Tuning a nanobody against RelE

The target is the translation repressor RelE from Gallibacterium anatis: MAKFNLNAKNSFKRDAKKNLDLFFTAEWLEVINCLVNRISMPDKYCDHQLKGKLKVFRKCHVRPDLLLVYSVNEKLKQIELIRLASHSDLF

The starting nanobody, numbered sequentially along its chain rather than by an antibody scheme: QVQLQESGGGLVQPGGSLRLSCAASGDTSRILKVGWYRQSPGKQRELVATILYDGTTNHVYSVKGRFTISRENAKNAWYLQMNSLKPEDTGVYYCHANALFTGDSWGQGTQVTVSS

Structure prediction before any mutation:
């Protein structure tokens, strides 16, 4: 069974410092479990591709007001964690 | 990093127009959102307008119909066209960008003064 590794970009690390409590929640663990095992997320996380030239990136709602932006490298079996911020901060 | 430089501010009479420009340099390929903010003396910096990477724009109510944010497709430049200017539009206007990998960047600001 092939599992993907997580790779946190510096941008994610900066955002994560403002959201440390998230990483001890069931919601975070569920999202990460889906990502590393390449399982579809439950609908409540609203996992979607970004548009246009950014379509290699995806976003999901780890909380209603908190987005995870990530990408998947299938060749390297890596999940790239990029941003963790509110919708209004990003969009 | 994204670096931003504003230009186009100045002194203008009520009812006049100005066009502000924001030039971006550095890693500009992953900009998610550009916004214009303004700060009047003694007040907090406030949002004026945003434009997303997909072209979607938003303007606050106080400037809707008078100001238009836009992007130069072939350049890393954004504009705020300001028409029908009022004294309450006076302030320092800042360009802001949020980029996917580098986060928030701010310009130094350009002064807009609307006075008789």
């Amino acid at each position: 069974m092939a599992k993907f590794n997580l790779n946190a970009k510096n941008s994610f690390k900066r955002d994560a410092k403002k959201n440390l409590d998230l990483f001890f929640t069931a919601e975070w663990l569920e999202v990460i479990n889906c990502l590393v095992n390449r399982i579809s997320m439950p609908d409540k996380y609203c996992d979607h591709q970004l548009k246009g030239k950014l379509k290699v990136f995806r976003k999901c709602h780890v909380r209603p007001d908190l987005l995870l932006v990530y990408s998947v490298n299938e060749k390297l079996k890596q999940i790239e964690l990029i941003r963790l911020a509110s919708h209004s901060d990003l969009f | 990093q994204v670096q931003l430089q504003e230009s186009g501010g100045g002194l203008v009479q009520p009812g006049g127009s100005l066009r502000l420009s924001c030039a971006a340099s550095g890693d500009t390929s992953r900009i998610l959102k550009v916004g214009w903010y303004r700060q009047s003396p003694g007040k907090q910096r406030e949002l004026v307008a945003t434009i997303l990477y997909d072209g979607t724009t938003n303007h606050v109510y106080s400037v809707k119909g008078r100001f238009t944010i836009s992007r130069e497709n072939a350049k890393n430049a954004w504009y705020l066209q300001m028409n029908s200017l009022k004294p309450e539009d006076t302030g320092v206007y800042y360009c802001h960008a949020n980029a996917l990998f580098t986060g928030d960047s701010w310009g130094q600001g350009t002064q807009v003064t609307v006075s008789s």

Every structure and binding outcome here is a computed prediction, and none has been measured.

Would a nanobody with L52I in CDR2 and T102S in CDR3 outcompete the starting design for RelE?

Result: Yes, it is predicted to, and it becomes the parent for further mutations. I52 rests against target F91 as the leucine does, while position 102 only grazes target R14 with either side chain. Binder K33 gains contact with target L90, so a subtle repacking may be responsible, though neither mutation can be credited alone.

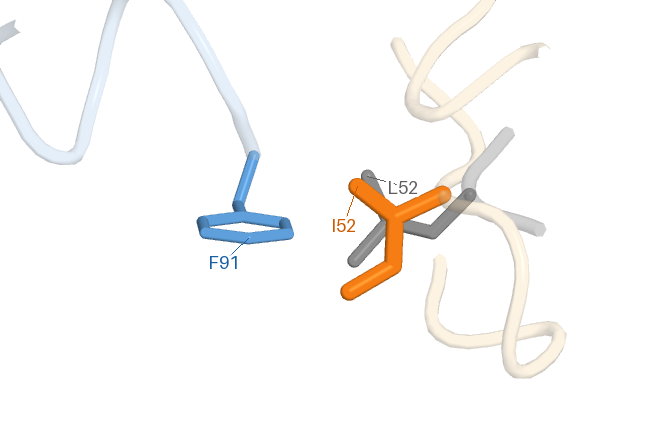
L52I beside target F91, with the old side chain in gray, the new one in orange and the target in blue. The close-ups each come from a single predicted structure, whose polar contacts are dashed; a bond that most other predictions lack is treated as absent in the text.

Assume R30H in CDR1 and N98V in CDR3 are introduced. Is binding predicted to drop?

Result: No, it is predicted to rise, and this variant is the new parent. H30 keeps the arginine's contact with target F57. V98 trades hydrogen bonds to target R83 and the D89 backbone for nonpolar contact with L90. Binder L32 now reaches target F91, and binder L100 gains a backbone hydrogen bond to target S11 while leaving V69. Binder F101 loses its backbone bond to target R14. Better coverage of the hydrophobic L90 and F91 may outweigh these losses.

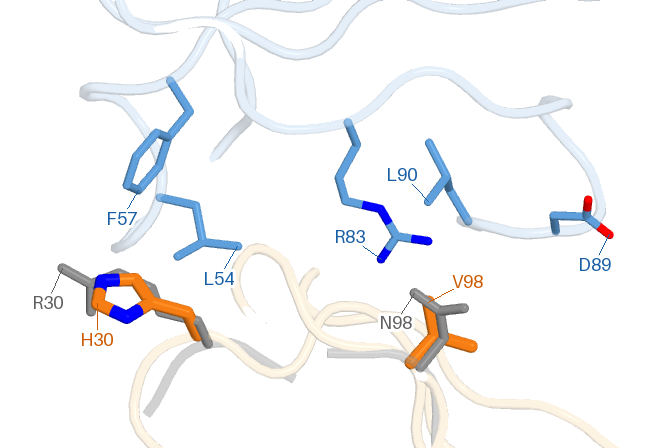
N98V and R30H with target L54, F57, R83, D89 and L90.

Is the CDR1 pair L32G and K33F harmful or helpful to the modelled complex?

Result: Very harmful. In the parent, both residues lie against target L90 and F91, and K33 hydrogen bonds to the backbone of target S88. The variant cannot be placed reliably on RelE, so its contacts are unknown. Glycine has no side chain to replace the leucine, which plausibly removes a hydrophobic anchor.

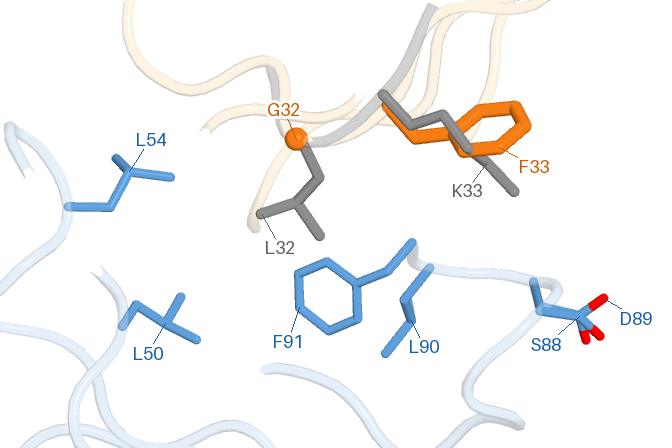
L32G and K33F laid onto the parent's pose, near target L50, L54, S88, D89, L90 and F91.

Is the CDR3 variant F101L predicted to bind more strongly?

Result: No, it is predicted to bind far more weakly. The phenylalanine ring spans target K9, F57 and I82, whereas leucine holds only I82. Binder H30 and L100 pick up target L54 and V69 respectively, without making up the difference. Being hydrophobic seems insufficient here, and the broad aromatic ring probably matters.

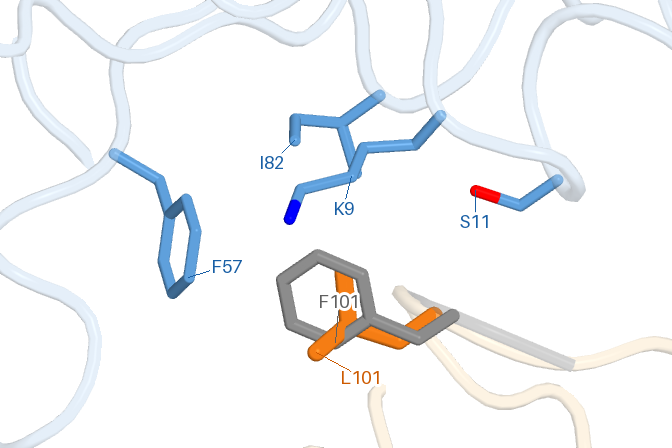
F101L with target K9, S11, F57 and I82.

Would K33R in CDR1 with L100I in CDR3 outcompete the parent?

Result: No, it is expected to lose by a wide margin. R33 adds a hydrogen bond to the backbone of target F91 but gives up L90. I100 keeps target F57, exchanges I82 for V69 and loses the backbone bond to S11. Isoleucine branches closer to the main chain than leucine, which may seat the loop differently, but either mutation could be at fault.

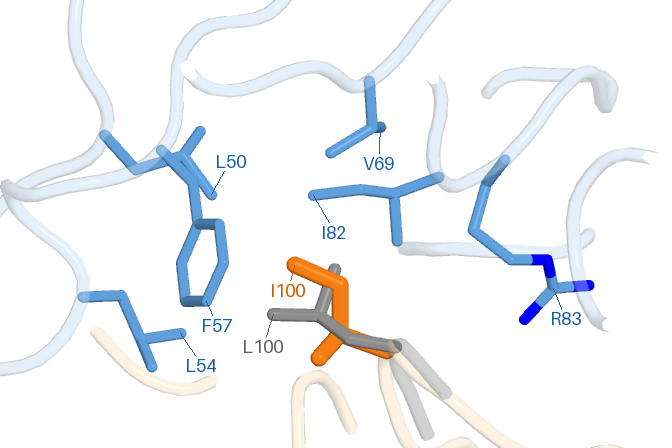
L100I among target L50, L54, F57, V69, I82 and R83.

Suppose S29G is introduced in CDR1. Is binding predicted to drop?

Result: No, it is predicted to stay about level, and the parent is kept. Serine and glycine both merely brush target L54, so the serine hydroxyl appears to contribute little.

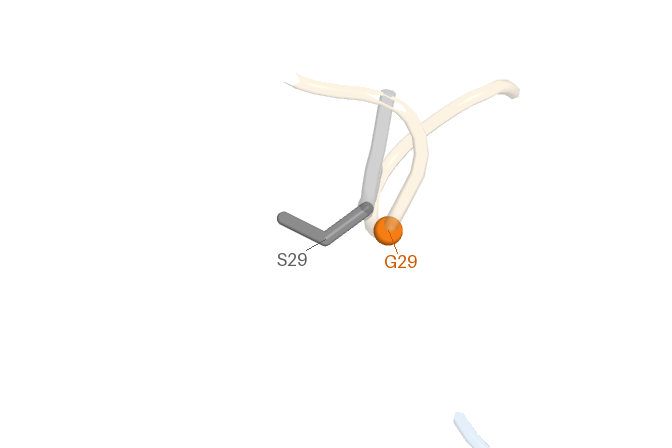
S29G, with no target residue close enough to be drawn.

Do H30V in CDR1 and F101D in CDR3 harm or help predicted binding?

Result: They harm it greatly. V30 loses target F57 and finds no stable replacement. D101 forms a salt bridge with target K9 but abandons F57 and I82, and binder L100 loses its bond to target S11. A new charge pair seems poor compensation for taking both rings away from F57.

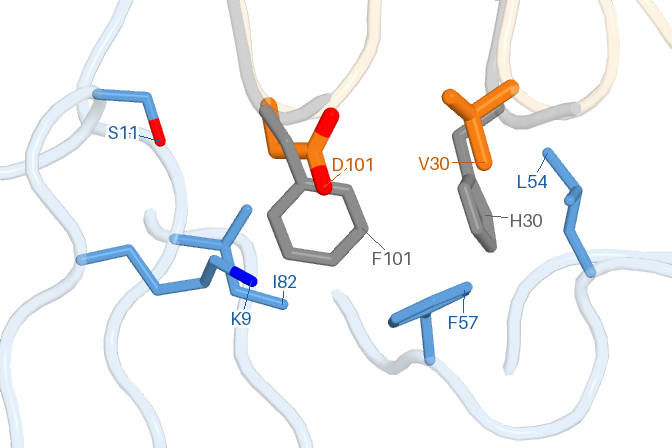
F101D and H30V with target K9, S11, L54, F57 and I82.

Is the variant with L100I and S102D, both in CDR3, predicted to bind more strongly?

Result: No, its predicted binding is weaker. I100 again moves from target I82 to V69 and loses the S11 hydrogen bond. D102 gains a backbone hydrogen bond to target R83, which the serine only skims. The repeated pattern casts suspicion on isoleucine, although it again has a companion mutation.

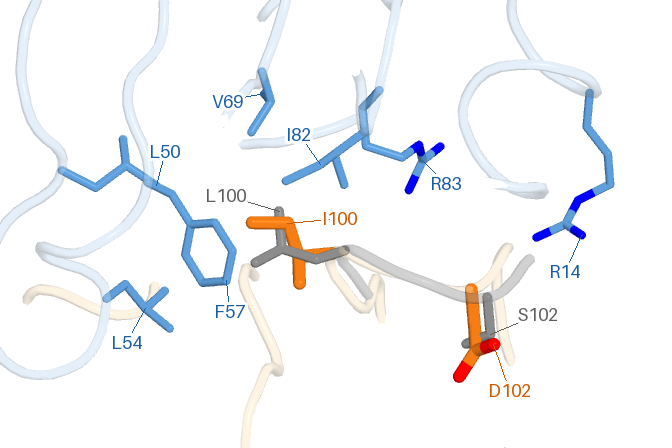
L100I and S102D near target R14, F57, V69, I82 and R83.

Would the CDR3 pair L100P and F101L outcompete the parent?

Result: No, it is predicted to lose badly. P100 keeps target S11 and F57 but loses I82, while L101 keeps target K9 and I82 but loses F57. A salt bridge appears between binder D104 and target R83, and the one between binder D54 and target K51 disappears. The smaller side chains probably underfill this hydrophobic surface.

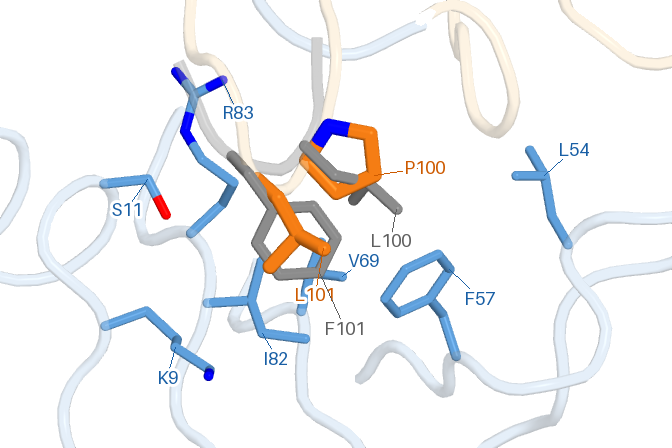
L100P and F101L near target K9, S11, F57, V69 and I82.

Assume L100S is made on its own. Is binding predicted to drop?

Result: Yes, it is predicted to drop sharply. Serine retains the backbone bond to target S11 and contact with F57, but no longer reaches I82. Binder D54 also loses its salt bridge to target K51. Since the backbone bond survives, the leucine's nonpolar bulk looks important in its own right.

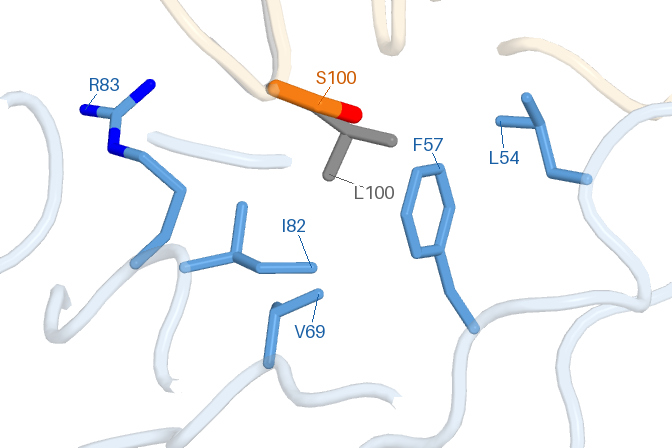
L100S with target L54, F57, V69, I82 and R83.

Is K33F in CDR1, together with A99E in CDR3, harmful or helpful to the modelled complex?

Result: Strongly harmful. F33 still touches target L90 and F91, but its ring cannot donate the lysine's hydrogen bond to S88, and binder L32 slips off F91. E99 preserves the backbone bond to target R83. The lost bond, crowding by the ring or the added charge could each contribute.

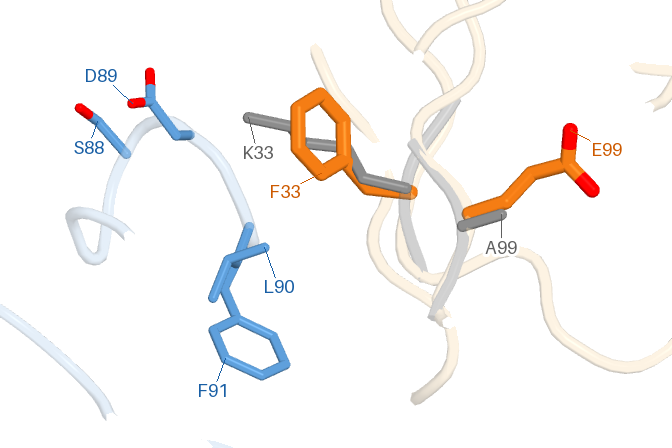
K33F and A99E with target S88, D89, L90 and F91.

Is the CDR1 variant L32R predicted to bind more strongly?

Result: No, predicted binding is far weaker. No dependable arrangement of the complex emerges, so there are no new contacts to inspect. The parent's leucine nestles against target L90 and F91, a greasy setting that probably cannot accommodate a long, charged side chain.

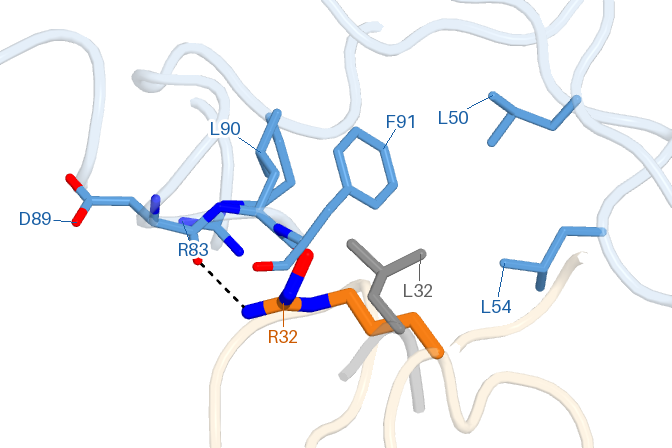
L32R with target L50, L54, R83, D89, L90 and F91.

Would K33R in CDR1 with V98L in CDR3 outcompete the parent?

Result: No, it is expected to fall far behind. R33 again swaps contact with target L90 for a bond to the F91 backbone. L98 still meets L90, but binder L32 leaves F91, and binder A99 and L100 lose their backbone bonds to target R83 and S11. Binder F101 regains its bond to target R14, yet the bulkier pair may be nudging the loops out of place.

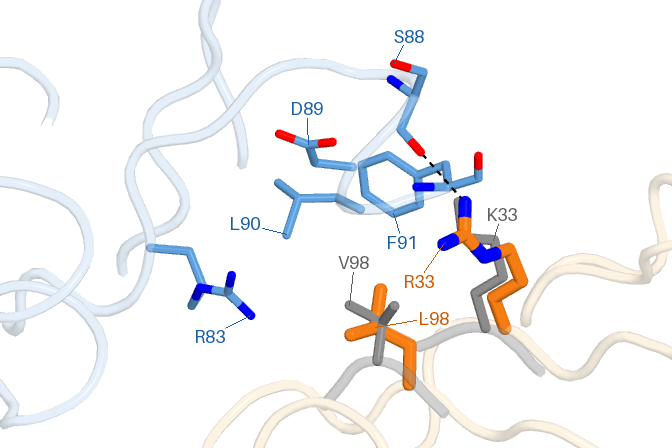
K33R and V98L with target R83, S88, D89, L90 and F91.

Suppose L32K in CDR1 and S102R in CDR3 are introduced. Is binding predicted to drop?

Result: Yes, a steep drop is predicted. The variant's position on RelE is too uncertain to read contacts from. As with L32R, a positive charge replaces the leucine that covers target L90 and F91. That may be explanation enough, though an effect of R102 cannot be excluded.

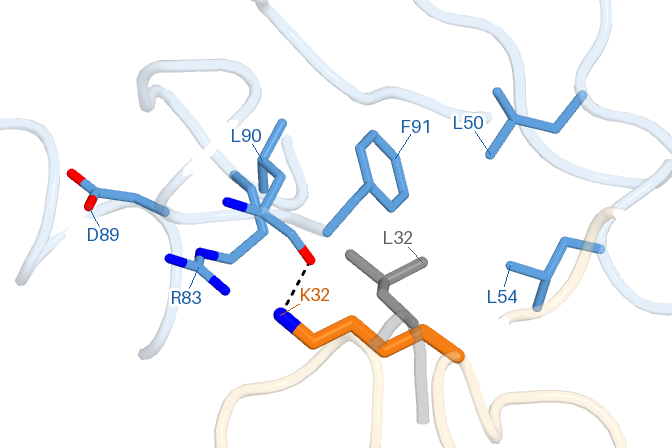
L32K with target L50, L54, R83, D89, L90 and F91.

Is F101D by itself harmful or helpful to predicted binding?

Result: Severely harmful. Aspartate gives up the ring's packing against target K9, F57 and I82, and makes only glancing contact with S11, R14 and I82. This mutation needs no help from H30V to do damage, presumably because a short, charged group suits this largely nonpolar site poorly.

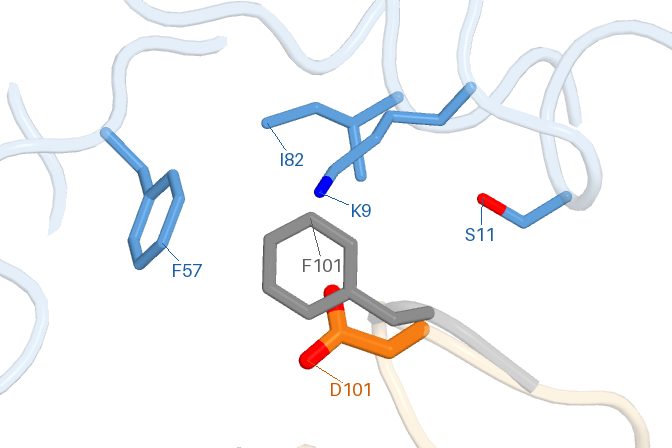
F101D with target K9, S11, F57 and I82.

Is the variant with K33R in CDR1 and D104N in CDR3 predicted to bind more strongly?

Result: No, it is predicted to bind more weakly. R33 once more gains the bond to target F91 and loses L90, while N104 drops the aspartate's faint contact with target R83. Arginine has now fared poorly with three different partners, which suggests lysine fits better, although removing a negative charge near R83 may also cost something.

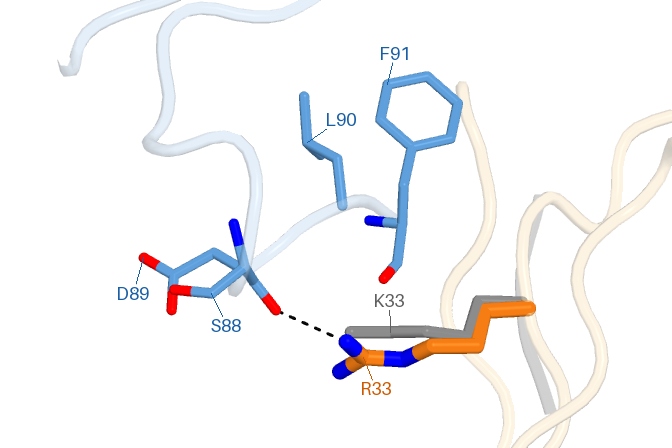
K33R with target S88, D89, L90 and F91.

Would the CDR1 variant S29D outcompete the parent?

Result: Yes, it is predicted to, and the mutation is kept. D29 only brushes target L54, just as serine does, and binder K33 loses contact with target L90. The contacts do not explain this gain.

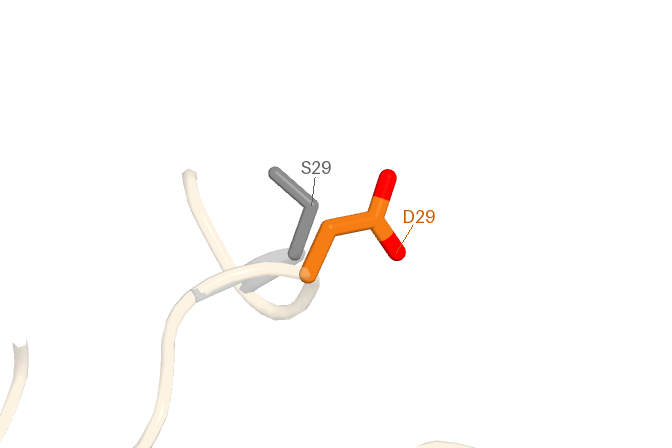
S29D, with no target residue near enough to be shown.

The best design overall carries S29D, R30H, L52I, N98V and T102S. It is predicted to bind far better than the starting nanobody, with a confidently modelled interface.

Its sequence is: QVQLQESGGGLVQPGGSLRLSCAASGDTDHILKVGWYRQSPGKQRELVATIIYDGTTNHVYSVKGRFTISRENAKNAWYLQMNSLKPEDTGVYYCHAVALFSGDSWGQGTQVTVSS

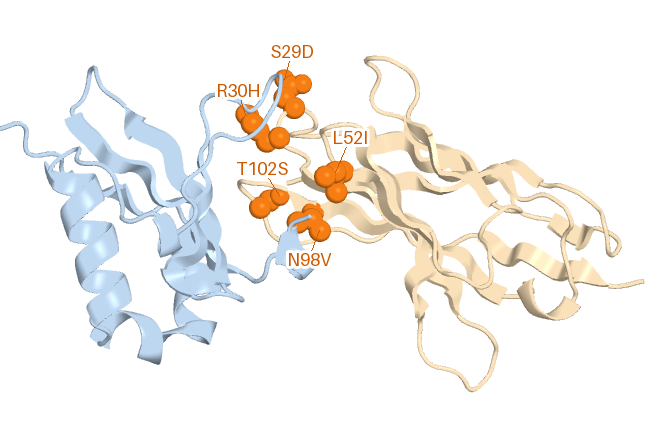
The whole final complex, with RelE in pale blue, the nanobody in pale orange and the side chains that differ from the start as orange spheres.

The predictions favor a binder that covers two hydrophobic patches on RelE with closely fitting side chains. At target F57 and I82, they favor leucine at binder position 100 and phenylalanine at 101, with binder H30 also against F57. At target L90 and F91, they favor leucine at 32, accompanied by I52, V98 and a lysine at 33 that hydrogen bonds to the target S88 backbone. Single mutations support L32, L100 and F101 directly, while the other preferences rest on paired changes.

Around these patches, the best design keeps binder Y53 against target L50, K51, L54 and F91, a salt bridge from binder D54 to target K51, and a backbone bond from binder A99 to target R83. At the rim, position 29 tolerates glycine and does better with aspartate. The predictions argue against positive charge at 32, smaller or polar residues at 100 and 101 and, less certainly, isoleucine at 100 or arginine or phenylalanine at 33. They also discourage giving up the packing at 100 and 101 for an extra hydrogen bond or salt bridge.